# Designing an antibody Fv against a gammaproteobacterial acetyltransferase

Target acetyltransferase: MFLKLKKNGHLVEVLSLNDLVNPIHKTVVGRLHWGEEMQDPEKFQKTDLVFPSGETLPICWTDVHYRDKELPASKP

Starting Fv (heavy chain H:, light chain L:, each numbered sequentially): VH: QVQLVQSGAEVKKPGSSVKVSCKASGGTFSKYTDSWVRQAPGQGLEYLGYIFDPVLSANYNEKFKGRVTITADKSTSTAYMELSSLRSEDTAVYYCARTNLNPSSELYGRQVWGQGTMVTVSS VL: DVVMTQSPLSLPVTLGQPASISCRSSQSLVFKNGKNLLNWFQQRPGQSPRRLIYKASERDSGVPDRFSGSGSGTDFTLKISRVEAEDVGVYYCMQTIQEVGTFGQGTKLEIK

Here is the predicted structure of the unmutated complex.
Amino acid sequence: MFLKLKKNGHLVEVLSLNDLVNPIHKTVVGRLHWGEEMQDPEKFQKTDLVFPSGETLPICWTDVHYRDKELPASKP
Amino acid sequence: QVQLVQSGAEVKKPGSSVKVSCKASGGTFSKYTDSWVRQAPGQGLEYLGYIFDPVLSANYNEKFKGRVTITADKSTSTAYMELSSLRSEDTAVYYCARTNLNPSSELYGRQVWGQGTMVTVSS
Amino acid sequence: DVVMTQSPLSLPVTLGQPASISCRSSQSLVFKNGKNLLNWFQQRPGQSPRRLIYKASERDSGVPDRFSGSGSGTDFTLKISRVEAEDVGVYYCMQTIQEVGTFGQGTKLEIK
Repeated sequence: MFLKLKKNGHLVEVLSLNDLVNPIHKTVVGRLHWGEEMQDPEKFQKTDLVFPSGETLPICWTDVHYRDKELPASKP
Repeated sequence: QVQLVQSGAEVKKPGSSVKVSCKASGGTFSKYTDSWVRQAPGQGLEYLGYIFDPVLSANYNEKFKGRVTITADKSTSTAYMELSSLRSEDTAVYYCARTNLNPSSELYGRQVWGQGTMVTVSS
Repeated sequence: DVVMTQSPLSLPVTLGQPASISCRSSQSLVFKNGKNLLNWFQQRPGQSPRRLIYKASERDSGVPDRFSGSGSGTDFTLKISRVEAEDVGVYYCMQTIQEVGTFGQGTKLEIK
């Protein structure tokens, strides 16, 4: 799975997909694509990444409290 | 062994377009980059751009002012470079090169080049 | 853009002797991981280019040990420890720090 850095648009190949989708993890392990090459694995902050389309990551991947604002009132 | 075979020589008029193909045979890479470089007669090398195959993302030399388009067809292992609004200064040999980006491959980091395609632009 | 300047532009060498080609960039080629993003290419007469060295000092697969790259920042050198007849051709450096690289003007290596 490929994402890209917000600041410069460089692609990142995600190596730790389970970390990506779990909002408890703030980072993912990936490889930066730069020029014609892929770099060694490193950690990337999820907040620095977007989809290749430019869309932001789903809040359910980045915020453990993503539904707290949407919780309904207590049911009787 | 991976080999890159490019399409044949072309003669074009100014203002037209040319599309050069670059087909890989003799092996497969699951991750690679295809780069395009040209060389005018008696001159040095000039980089045009590349396509990163895993997501088909291309980057271009700004010098060409959006005249160059690089694409690929993964099912045929073929890359394409199209140059539009041709001028006489675009007369050159056009080369493709492929770099293996799969770190699990024995061929990781290996780069192979096509034979070149002569494009002549004359009125 | 990053400008790449090679010297000498013409390099006559006696067979069996060492050769050294210099490449200077207008900006630092040091990437955030400490590696220098500079490649060296060889083009023999009538042939396609061939990459020799990547990341300033890493030999490409199948490149003889007599080729070595060195340097850091803005100053880089390609060395051939003992020139052979097959080494005749034009040598180019290319930066890869800017996504799309730029080549030096080339150094023509000839046998005296």

All structures and binding effects described here are predictions, not measurements.

## I to R at position L:97

What happens when arginine replaces L:I97, whose backbone hydrogen-bonds to target W34?

The mutant outperforms the starting design in silico and is kept. The backbone bond persists and L:E99 now rests against W34, while L:N33 loses its hydrogen bond to target Q39. The arginine side chain finds no partner, so its effect may be indirect.

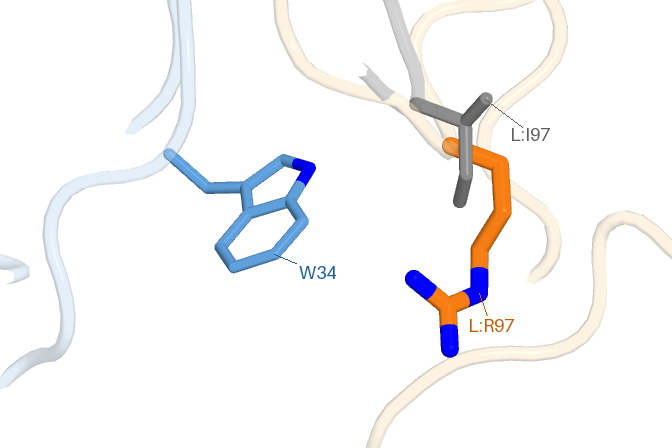
I to R at position L:97 beside target W34, with the old side chain gray, the new one orange and the target blue. Throughout, dashed lines are the polar contacts of just the one model drawn; the text follows the consensus of the predictions, so the two can differ.

## G to H at position H:109

H:G109 has no stable contact with the target, so what does histidine do here?

It brings a predicted gain and is carried forward. H:H109 hydrogen-bonds to target E37, probably bridging a gap that glycine cannot. L:K55 leaves E37, and H:T33 bonds to the backbone of target E36.

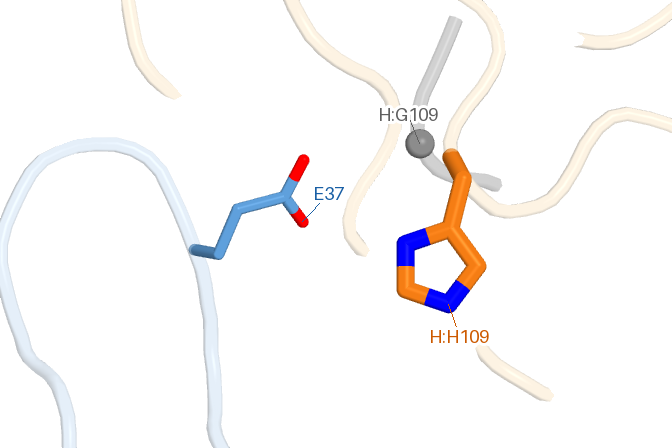
G to H at position H:109, with target E37.

## K to L at position L:32, R to T at position L:97

L:K32 touches target L32 and forms a salt bridge with E42, while the backbone of L:R97 holds target W34. How do leucine and threonine compare?

The pair underperforms the best design so far in silico and is dropped. Threonine preserves the backbone bond, but leucine makes no lasting contact. Losing a polar partner for E42 may matter, though the two effects cannot be separated.

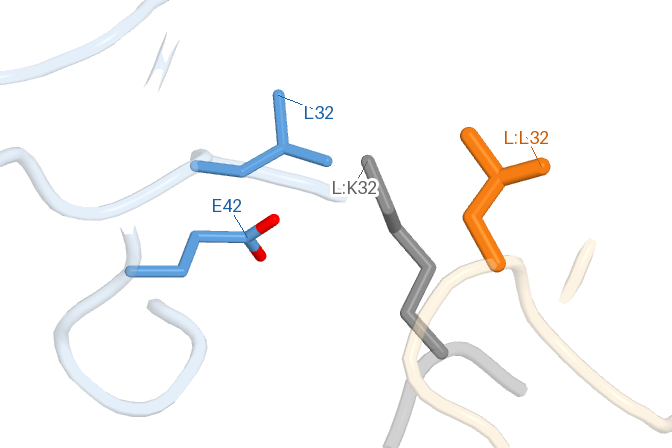
K to L at position L:32, with target L32 and E42.

## S to Q at position H:57

H:S57 only grazes target L11. Does the longer glutamine make a difference?

The prediction is essentially unchanged, so serine stays. Glutamine settles against L11, but that contact apparently adds little.

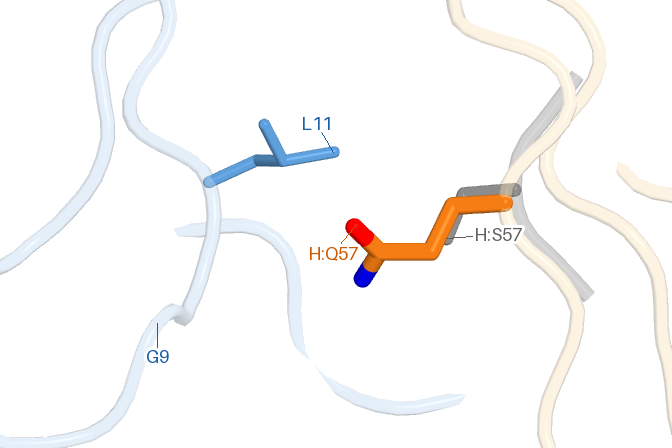
S to Q at position H:57, with target G9 and L11.

## L to N at position H:101

H:L101 lies against target E37 and M38. What if it becomes a polar asparagine?

This is predicted to be harmful, and leucine remains. Asparagine hydrogen-bonds to the backbone of target E36 and M38 and still touches M38, but no longer E37. The new bonds may not repay the cost of burying an amide.

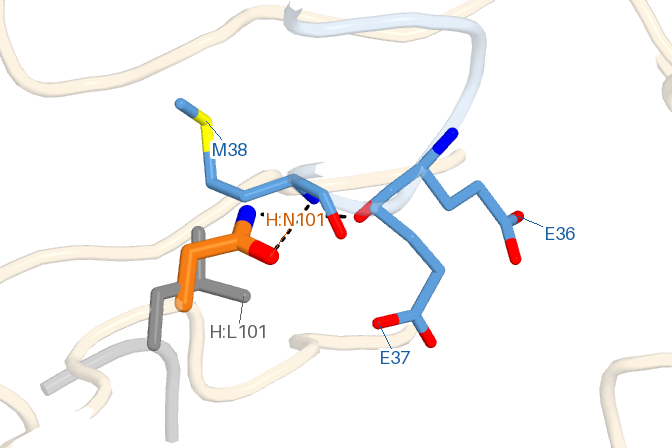
L to N at position H:101, with target E36, E37 and M38.

## K to H at position L:32, D to L at position L:60, M to R at position L:94

L:K32 pairs with target E42, L:D60 has no target partner, and L:M94 brushes target E36. What comes of changing all three?

A predicted gain makes this mutant the best design so far. L:H32 hydrogen-bonds to E42, L:R94 forms a salt bridge with E36, and L:L60 remains out of contact. The backbone of H:L101 also bonds to target R31. Giving acidic E36 a positive partner is a plausible cause, but no mutant isolates it.

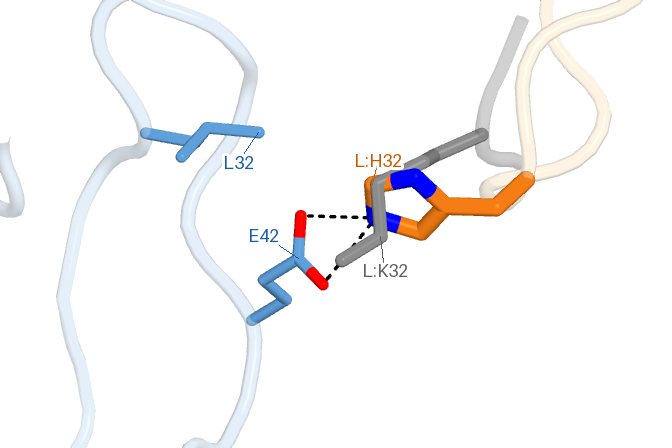
K to H at position L:32, with target L32 and E42.

## P to T at position H:54, L to I at position H:101

H:P54 touches target F2, and H:L101 meets target R31, E37 and M38. How do threonine and isoleucine fare?

Together they give a predicted loss and are discarded. Threonine lets go of F2, isoleucine retains only M38, and H:F52 shifts from target F2 and L11 toward E36 and E37. Either substitution could be disturbing the hydrophobic fit.

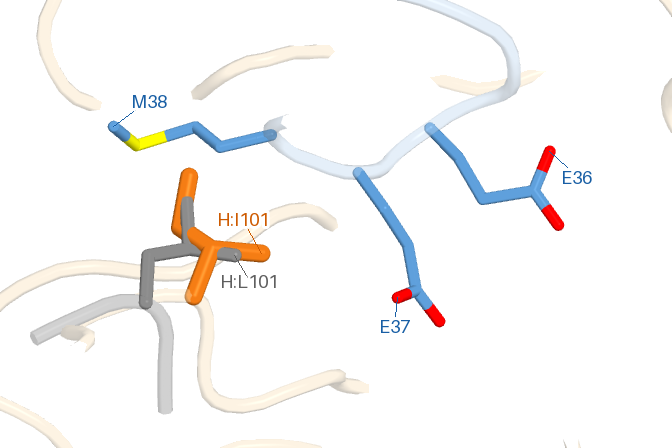
L to I at position H:101, with target E36, E37 and M38.

## S to Q at position H:57, K to L at position L:55

H:S57 now skims target H33, and L:K55 forms a salt bridge with target D40. What follows when both are replaced?

The pair is predicted to be harmless, without earning a place. Glutamine lightly touches target L11 and H33, and leucine gives up the salt bridge, which may therefore contribute little.

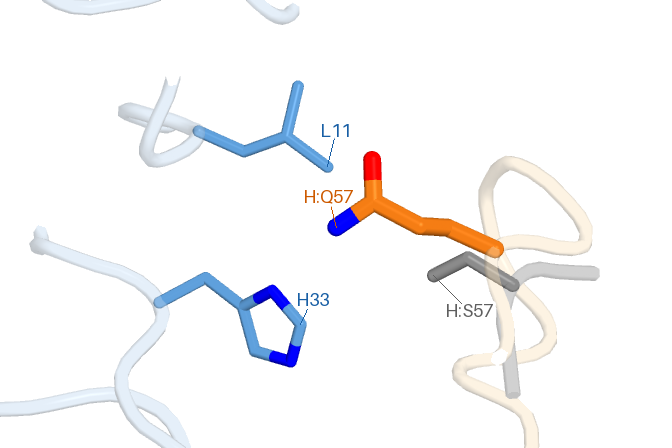
S to Q at position H:57, with target L11 and H33.

## S to Q at position H:57

What about replacing only H:S57, with its faint contact to target H33?

The substitution is neutral in silico and is not adopted. Glutamine reaches target L11 and H33, probably too tenuously to matter.

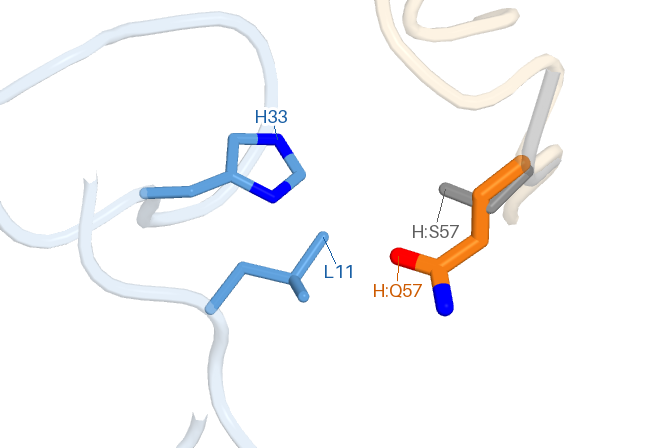
S to Q at position H:57, near target L11 and H33.

## K to L at position L:55, E to N at position L:58

L:K55 pairs with target D40, whereas L:E58 has no target partner. Does removing both charges matter?

No clear change is predicted, and both original residues stay. Neither newcomer engages the target, again suggesting that the D40 salt bridge is dispensable.

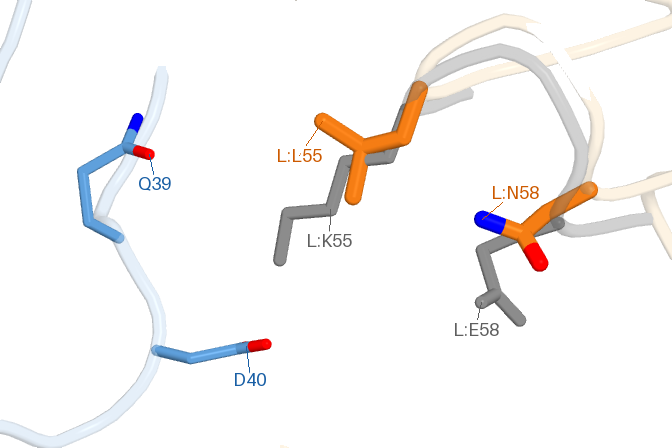
K to L at position L:55 and E to N at position L:58, with target Q39 and D40.

## Y to H at position H:50

H:Y50 covers target G35 and E36 and hydrogen-bonds to the G35 backbone. How does a smaller ring do?

Histidine underperforms in silico, so tyrosine is retained. The same contacts persist and do not explain the loss, though the larger ring may fit this loop more closely.

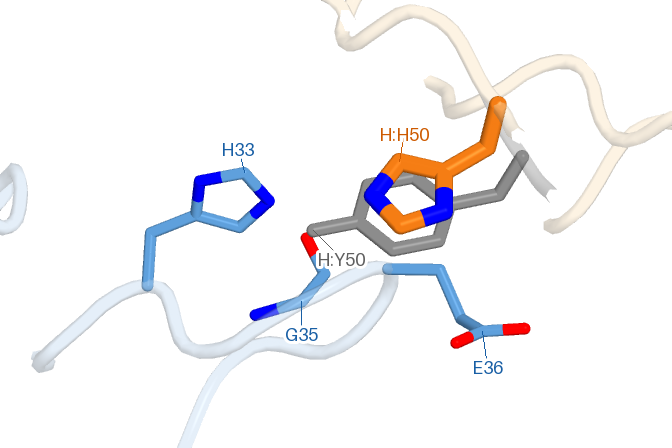
Y to H at position H:50, with target H33, G35 and E36.

## S to G at position H:104

H:S104 makes no sustained contact with the target. What does a flexible glycine change?

The prediction hardly moves, and serine stays. H:H109 regains a bond to target E37 that comes and goes between models, but glycine itself touches nothing on the target, which fits the neutral result.

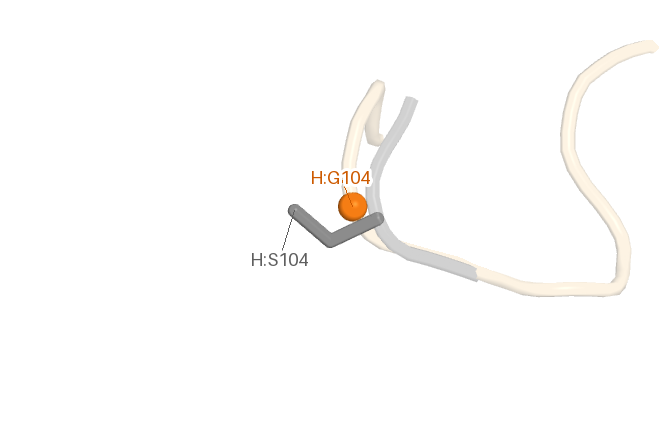
S to G at position H:104, with no target residue close enough to show.

## F to S at position H:52, R to N at position L:94, E to Q at position L:99

H:F52 nestles among target F2, L11, H33 and M38, L:R94 pairs with target E36, and L:E99 touches target H10 and W34. What is the effect of replacing them together?

The predicted loss is large, and the mutant is rejected. Serine and asparagine both disengage, and glutamine keeps only H10. Losing the aromatic packing and the salt bridge probably explains much of this, in unknown proportions.

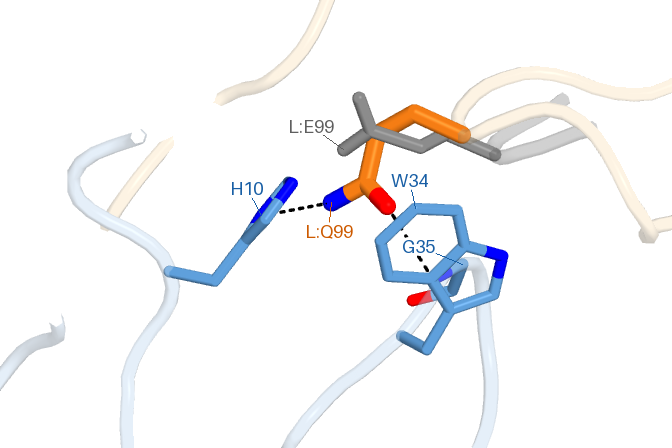
E to Q at position L:99, with target H10, W34 and G35.

## D to T at position H:53, S to Q at position H:57

H:D53 has no target partner, and H:S57 just reaches target H33. How does this combination fare?

It is predicted to be helpful, and both substitutions are kept. Threonine makes no stable contact, and glutamine only grazes target L11 and H33. Since glutamine alone is neutral, H:T53 seems responsible, by itself or together with H:Q57. The contacts offer no explanation, but removing a negative charge may suit this acidic site.

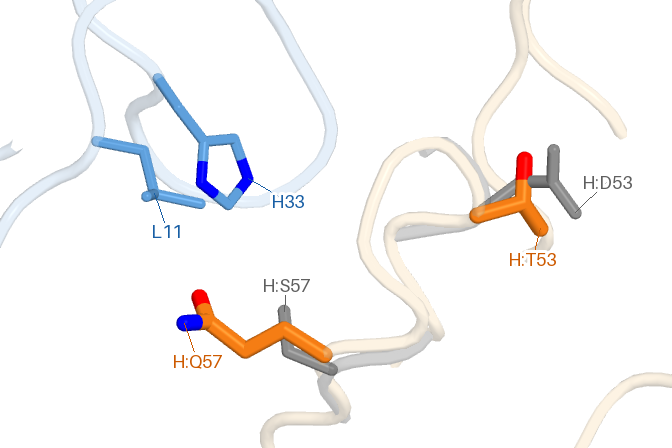
D to T at position H:53 and S to Q at position H:57, with target L11 and H33.

## R to I at position L:97

L:R97 holds target W34 through its backbone. What if isoleucine returns?

The reversal underperforms in silico, so arginine stays. The backbone bond survives, but those from L:T96 to W34 and from H:L101 to target R31 disappear. Arginine may help position the surrounding loop.

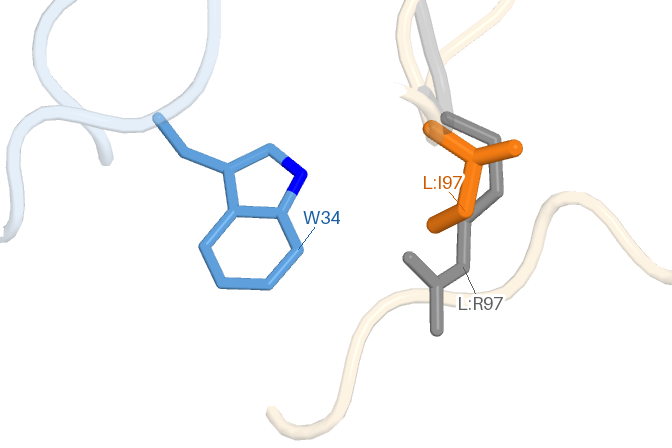
R to I at position L:97, with target W34.

## L to F at position H:101

H:L101 sits against target E37 and M38, with its backbone bonded to target R31. What does a bulkier phenylalanine do?

It produces a predicted loss and is set aside. The R31 and M38 contacts remain, but E37 is lost, as with asparagine and isoleucine. Leucine's shape seems to matter more than hydrophobicity alone.

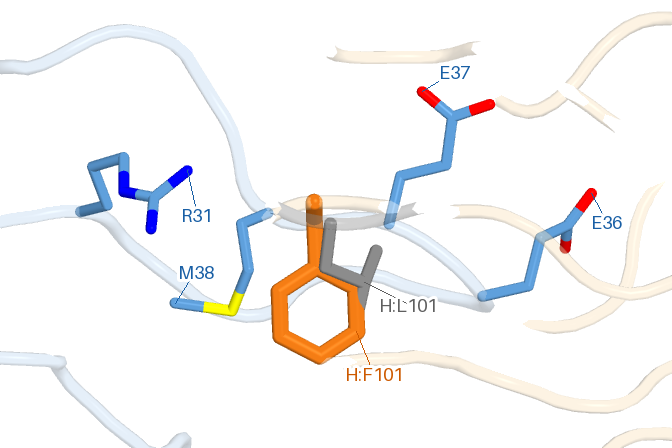
L to F at position H:101, with target R31, E36, E37 and M38.

## The resulting design

Which design is best overall?

It carries H:T53, H:Q57, H:H109, L:H32, L:L60, L:R94 and L:R97. It far outperforms the starting design in silico, with moderate confidence in its modelled interface.

Final sequence: VH: QVQLVQSGAEVKKPGSSVKVSCKASGGTFSKYTDSWVRQAPGQGLEYLGYIFTPVLQANYNEKFKGRVTITADKSTSTAYMELSSLRSEDTAVYYCARTNLNPSSELYHRQVWGQGTMVTVSS VL: DVVMTQSPLSLPVTLGQPASISCRSSQSLVFHNGKNLLNWFQQRPGQSPRRLIYKASERLSGVPDRFSGSGSGTDFTLKISRVEAEDVGVYYCRQTRQEVGTFGQGTKLEIK

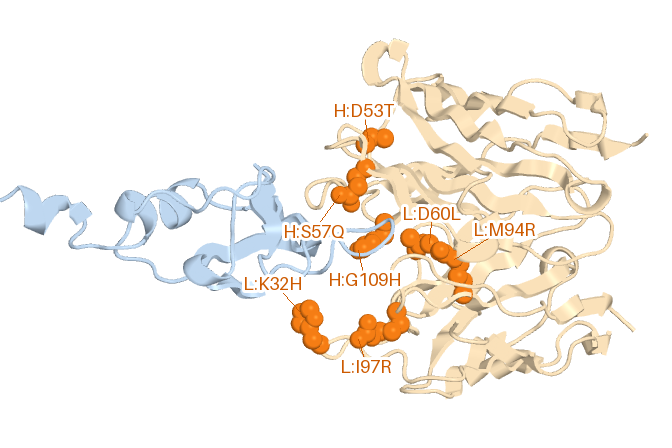
The final complex, with the target pale blue, the binder pale orange and the side chains that differ from the start as orange spheres.

## What does this target want from a binder?

The predictions favor hydrophobic cover for target F2, L11, H33 and M38, supplied by aromatic H:F52 with H:P54, H:V55 and H:L101. Along the target loop that begins at W34, they favor tyrosine at H:50 and arginine at L:97, while L:F31 lies against W34.

The target's glutamates appear to suit positive or hydrogen-bonding partners. The clearest case is H:H109 for E37, whereas L:R94 for E36 and L:H32 for E42 are supported only in combination.

The predictions argue against reshaping H:L101, shrinking the H:Y50 ring, or replacing H:F52 and L:R94 together with small polar residues. They are largely indifferent to the salt bridge with target D40, and extra hydrogen bonds need not bring a predicted gain when packing is lost.